Scientist: The target is a bacterial toxin of the RelE/ParE family, from a type II toxin-antitoxin system, and the binder is a nanobody.

Target: MSNLPPTLTVKFFRTESGNEPVREWLIDLPRDDRKAVGTDIKTVQFGWPIGMPVVRKMEPDLWEVRIDLKEKIARVLFTVEARTMVLLHGFIKKSEKTPASDLETARQRKAALKRKR

Starting design: QVQLVESGGGLVQAGGSLRLSCAASGRTSSIDKSAWFRRAPGKEREFVAAIQYSRGRLYYTDSVKGRFTISRDHAKNTVSLQMNSLRPEDTAVYYCAAFVYGDDDDLFFVSWGQGTRVTVSA

Numbering runs sequentially along each chain, with no antibody scheme. How does the starting design sit?

Colleague: Its CDR3 loop lays Phe99, Tyr101, Phe108 and Val110 along a target helix, from Lys35 to Phe46. Framework residues Phe37, Arg45 and Trp112 also gather around target Phe46. Lys33 in CDR1 pairs with target Asp40, while CDR2 reaches the target's Pro53 and Asp68 to Lys70. All structures and outcomes here are computed predictions about the interface, not measurements.

Scientist: What does F99W do to the binder?

Colleague: Phe99 rests against target Thr39, Lys42 and Thr43. The edit is predicted to weaken binding, and the mutant cannot be placed reliably on the target. Tryptophan may be too bulky for that spot.

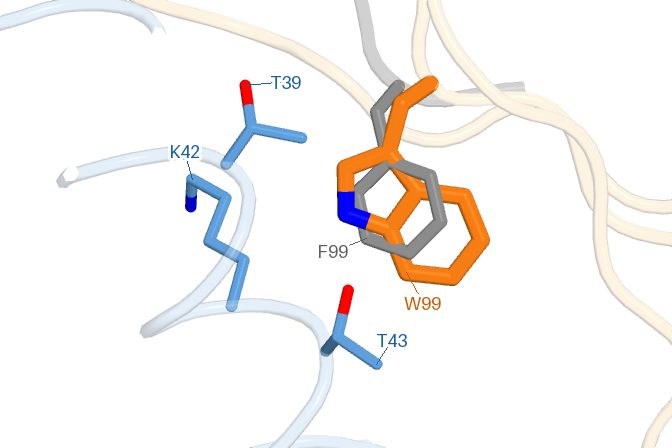
F99W beside target Thr39, Lys42 and Thr43, with the old side chain gray, the new one orange and target residues blue. These views use one predicted model apiece and draw its polar contacts as dashes; the text goes by what most predictions agree on, which may be fewer bonds.

Scientist: And R57G, in CDR2?

Colleague: Arg57 lies against target Asp68 and forms a salt bridge with it, but is also near the positive target Arg66. Predicted binding is about unchanged. Gly57 has no consistent partner, and binder Arg55 leaves target Lys70 and moves its hydrogen bond from the backbone of Leu69 to that of Asp68. Losing an attraction and a repulsion together may even out.

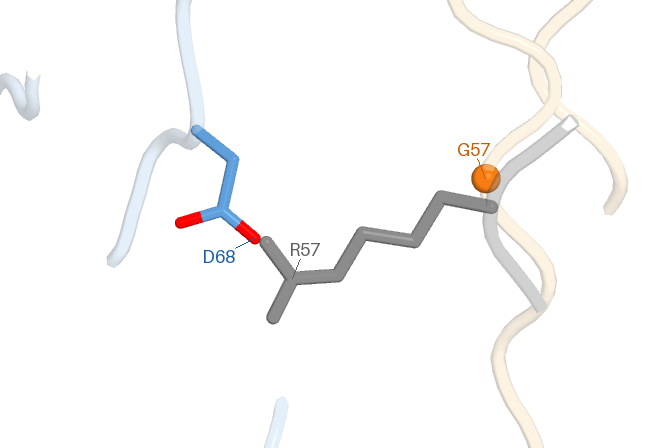
R57G with target Asp68.

Scientist: What about D103Q, in CDR3?

Colleague: Asp103 only grazes target Arg31. The edit makes little difference to predicted binding, so the start remains the current lead. Glutamine grazes the same residue, and binder Arg55 loses its hydrogen bond to the target's Leu69 backbone. A charge this peripheral probably contributes little.

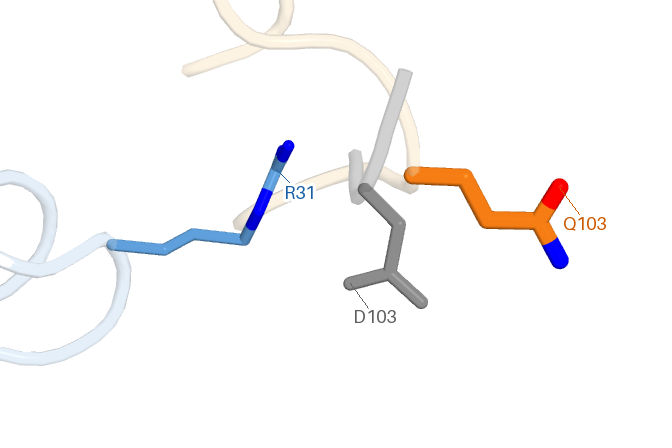
D103Q with target Arg31.

Scientist: How does K33Q fare?

Colleague: Lys33 has its salt bridge with target Asp40 and a hydrogen bond to Thr43. This mutant is predicted to strengthen binding and becomes the current lead. Gln33 keeps the Thr43 bond and settles against target Thr39. Binder Gln52 now hydrogen-bonds to target Asp40, and binder Arg45 to target Thr7, while binder Arg55 trades target Leu69 and Lys70 for Ala36. Removing the lysine may free Asp40 for partners in CDR2.

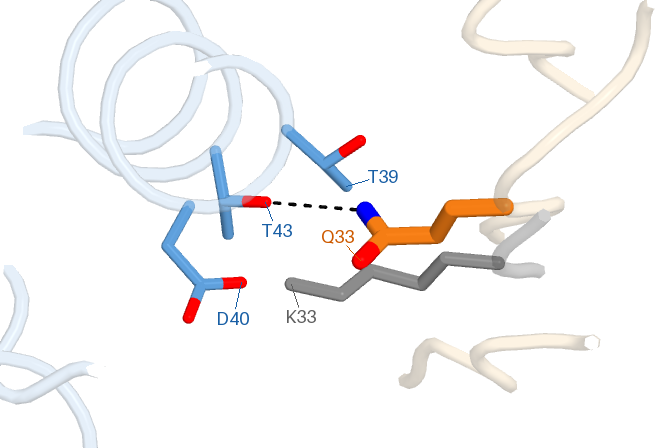
K33Q among target Thr39, Asp40 and Thr43.

Scientist: With Gln33 carried forward, what happens with R55G?

Colleague: In the current lead, Arg55 leans on target Ala36, hydrogen-bonds to its backbone and forms a salt bridge with Asp40. Glycine is predicted to weaken binding greatly. It holds no lasting contact, and binder Asp32 and Phe108 lose target Thr39, as binder Arg45 loses Thr7. New hydrogen bonds from binder Gln33 to target Thr39 and binder Tyr59 to target Asp40 apparently cannot replace the arginine's reach and charge.

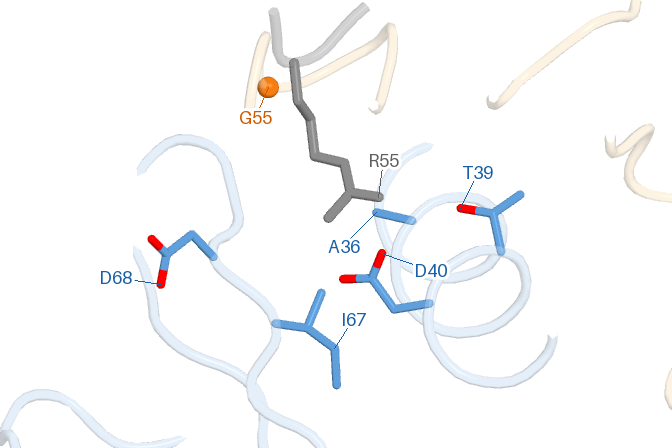
R55G with target residues including Ala36, Thr39 and Asp40.

Scientist: What if binder position 57 takes an aromatic ring, with R57Y?

Colleague: Arg57 still sits against target Asp68 in a salt bridge. Predicted binding is much weaker with tyrosine, and no dependable bound arrangement emerges. Since glycine is tolerated in the starting design, a poorly fitting ring is a likelier cause than lost charge alone, although the backgrounds differ.

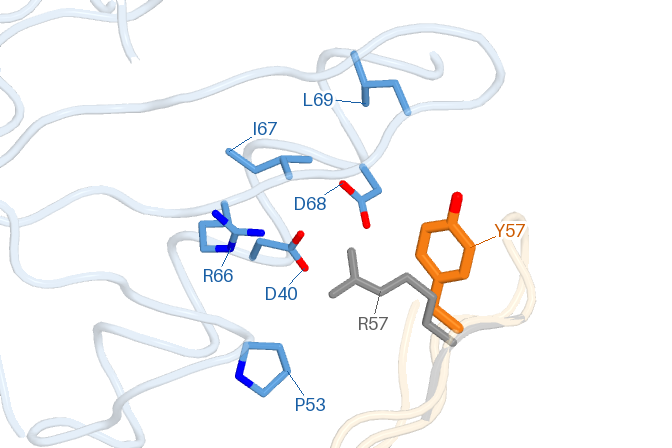
R57Y with target residues including Pro53, Arg66 and Asp68.

Scientist: And F109Y, which adds a hydroxyl in CDR3?

Colleague: Phe109 just brushes target Lys42. The edit is predicted to strengthen binding by a large margin, making K33Q/F109Y the current lead. Tyr109 has no persistent contact with the target, so the contacts do not explain the gain. An effect on the loop's shape is possible, but only a guess.

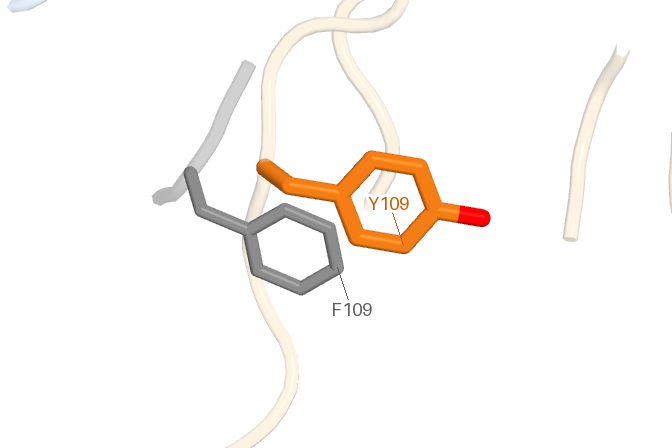
F109Y, with no target residue near enough to be drawn.

Scientist: What does F99I do on that background?

Colleague: The Phe99 ring spans target Thr39, Lys42 and Thr43. Isoleucine is predicted to weaken binding sharply, leaving the binder's placement uncertain. It is hydrophobic too, but its short, branched shape probably cannot cover the helix as a flat ring does.

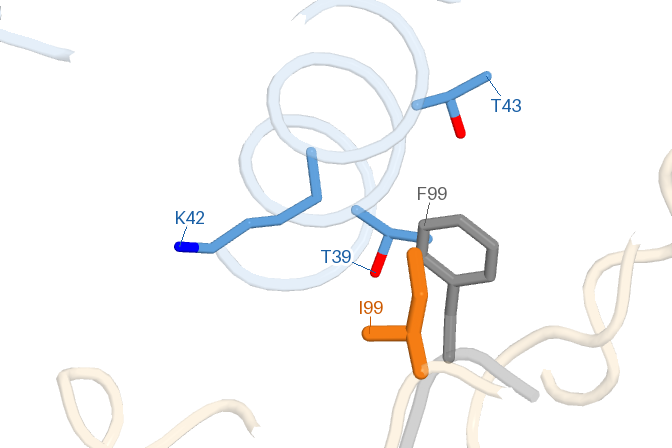
F99I beside target Thr39, Lys42 and Thr43.

Scientist: How does R55G behave with Tyr109 present?

Colleague: Arg55 touches target Ala36 and pairs with Asp40 here. Its removal is again predicted to weaken binding greatly, this time without a trustworthy model of the complex. That fits the idea that Asp40 needs a positive partner once binder Lys33 is gone.

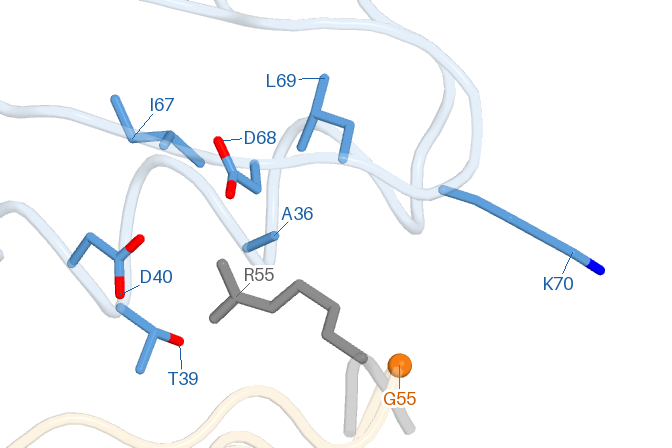
R55G with target residues including Ala36, Asp40 and Asp68.

Scientist: What about F108A?

Colleague: Phe108 covers target Gly38, Thr39 and Lys42. Predicted binding falls steeply, so the current lead stands. The binder shifts, leaving Ala108 in faint contact with target Phe46. Binder Tyr101 moves onto target Thr39 and Lys42, and binder Arg55 bonds to the target's Asp68 backbone. However, binder Asp32 and Gln33 lose contacts with Thr39, and binder Phe37 comes off Phe46. Alanine may leave a gap that the binder closes at the expense of its fit elsewhere.

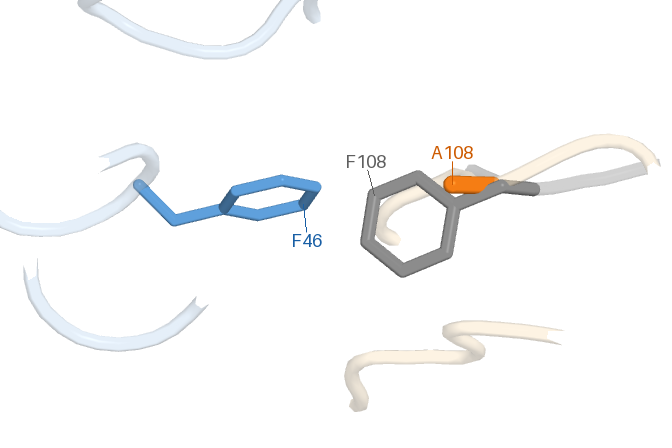
F108A with target Phe46, the old binder laid onto the new pose.

Scientist: And Y59V, in CDR2?

Colleague: Tyr59 lies against target Pro53 and Val54. Valine is predicted to strengthen binding, so it joins Gln33 and Tyr109 in the current lead. It only skims those target residues, but binder Arg55 gains a hydrogen bond to the target's Asp68 backbone. The smaller side chain may let CDR2 settle more comfortably.

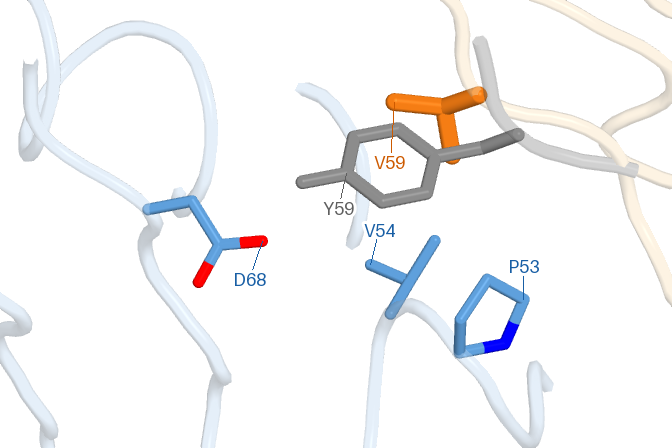
Y59V near target Pro53, Val54 and Asp68.

Scientist: How does F99I come out alongside Val59?

Colleague: Phe99 still meets target Thr39, Lys42 and Thr43. Once more, the edit is predicted to weaken binding severely. Ile99 retains only Thr39, and binder Arg45 slips off target Leu4. With tryptophan also unfavorable, this suggests that the site selects for phenylalanine's size and shape.

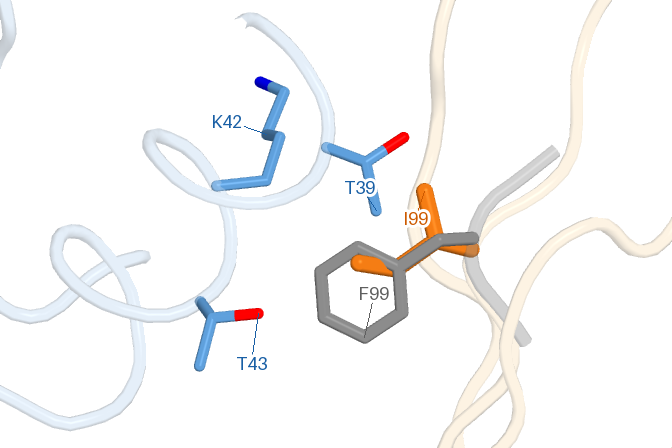
F99I with target Thr39, Lys42 and Thr43.

Scientist: What does D32E do in CDR1?

Colleague: Asp32 hydrogen-bonds to target Thr39. Predicted binding stays about level. The longer glutamate rests against Thr39 without the hydrogen bond, perhaps exchanging one modest interaction for another.

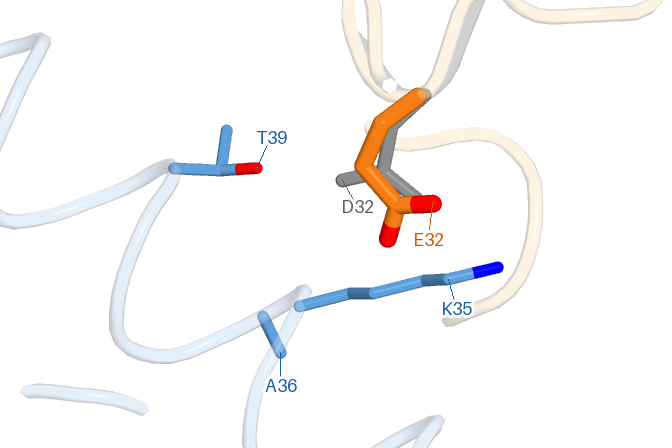
D32E near target Lys35, Ala36 and Thr39.

Scientist: And Y101W?

Colleague: Tyr101 lies along target Lys35. The edit is essentially neutral for predicted binding. Tryptophan makes the same contact, so either ring seems adequate against the lysine's long hydrocarbon stem.

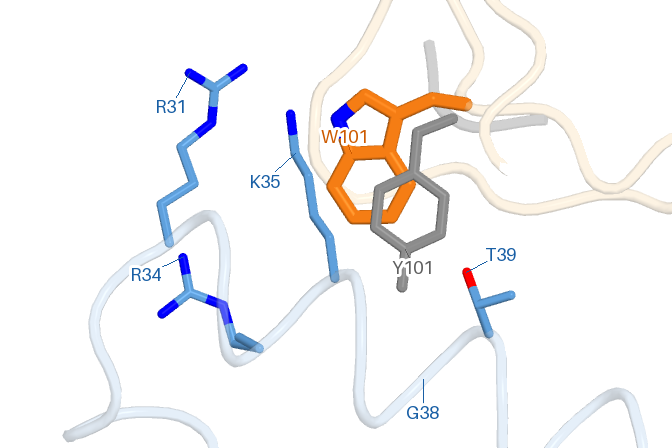
Y101W with target residues including Arg34, Lys35 and Gly38.

Scientist: What happens with D32Q?

Colleague: The current lead still has Asp32 bonded to target Thr39. Glutamine brings no appreciable change in predicted binding. It contacts target Lys35 instead, while binder Arg45 loses touch with target Leu4. Neither the charge nor the hydrogen bond at binder position 32 looks essential.

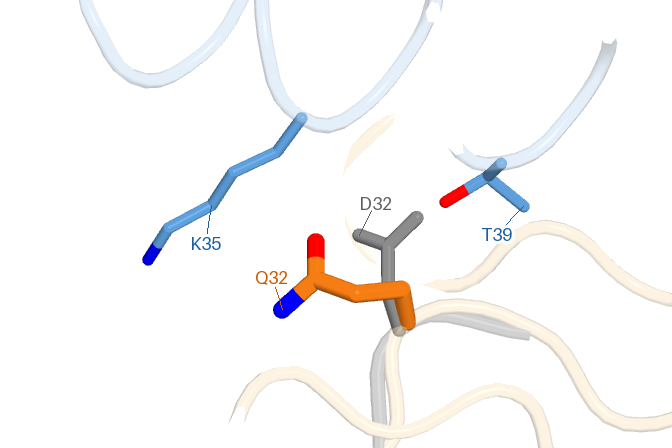
D32Q beside target Lys35 and Thr39.

Scientist: How about F108N?

Colleague: In the current lead, Phe108 rests only on target Lys42. Predicted binding holds roughly steady, and the edit is not carried forward. Asn108 scarcely reaches Lys42, and binder Arg45 again loses target Leu4. The ring covers less here than in the design that receives F108A, so it may matter less. Alternatively, asparagine may fill space that alanine cannot; these mutants do not separate the two explanations.

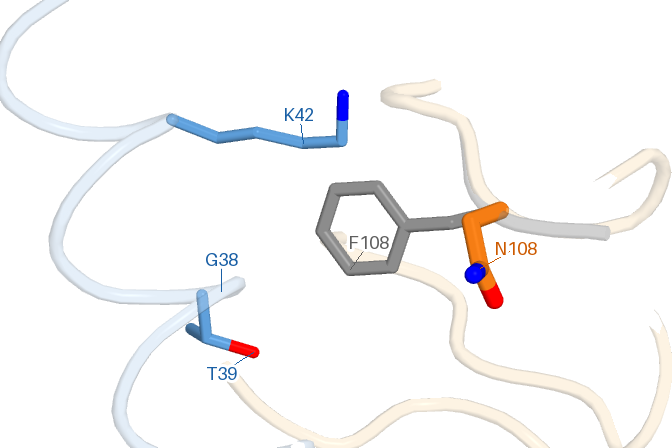
F108N near target Gly38, Thr39 and Lys42.

Scientist: Which design comes out best overall?

Colleague: K33Q/Y59V/F109Y, which has a confidently modelled interface and is predicted to bind far more strongly than the start.

Final design: QVQLVESGGGLVQAGGSLRLSCAASGRTSSIDQSAWFRRAPGKEREFVAAIQYSRGRLVYTDSVKGRFTISRDHAKNTVSLQMNSLRPEDTAVYYCAAFVYGDDDDLFYVSWGQGTRVTVSA

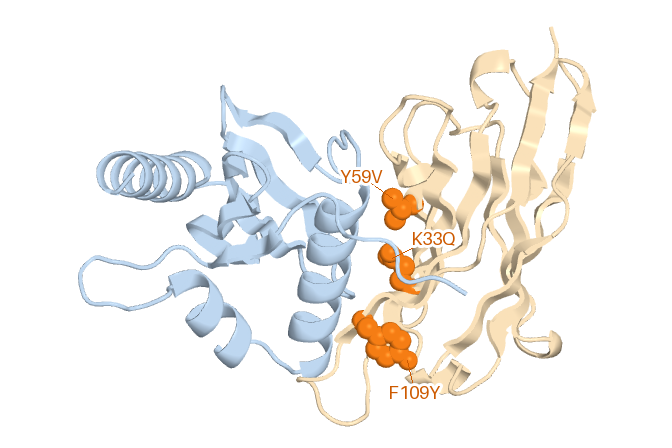
The whole final complex, with the target pale blue, the binder pale orange and the side chains of K33Q/Y59V/F109Y as orange spheres.

Scientist: So what does this target want from a binder?

Colleague: The predictions favor phenylalanine at binder position 99, across target Thr39, Lys42 and Thr43. They favor a neutral, polar glutamine at 33, with binder Arg55 and Gln52 engaging target Asp40. They also prefer a compact valine at 59 and tyrosine at 109, though no contact accounts for the latter. The framework's Phe37, Arg45, Phe47, Tyr95 and Trp112 cover a largely hydrophobic target surface including Leu4, Phe46 and Ile50, but no edit tests them.

Binder positions 32, 101 and 103 tolerate the substitutions tried. Position 57 accepts glycine and 108 accepts asparagine, each in a single background. The edits to avoid, by these predictions, are tryptophan or isoleucine at 99, glycine at 55, tyrosine at 57 and alanine at 108.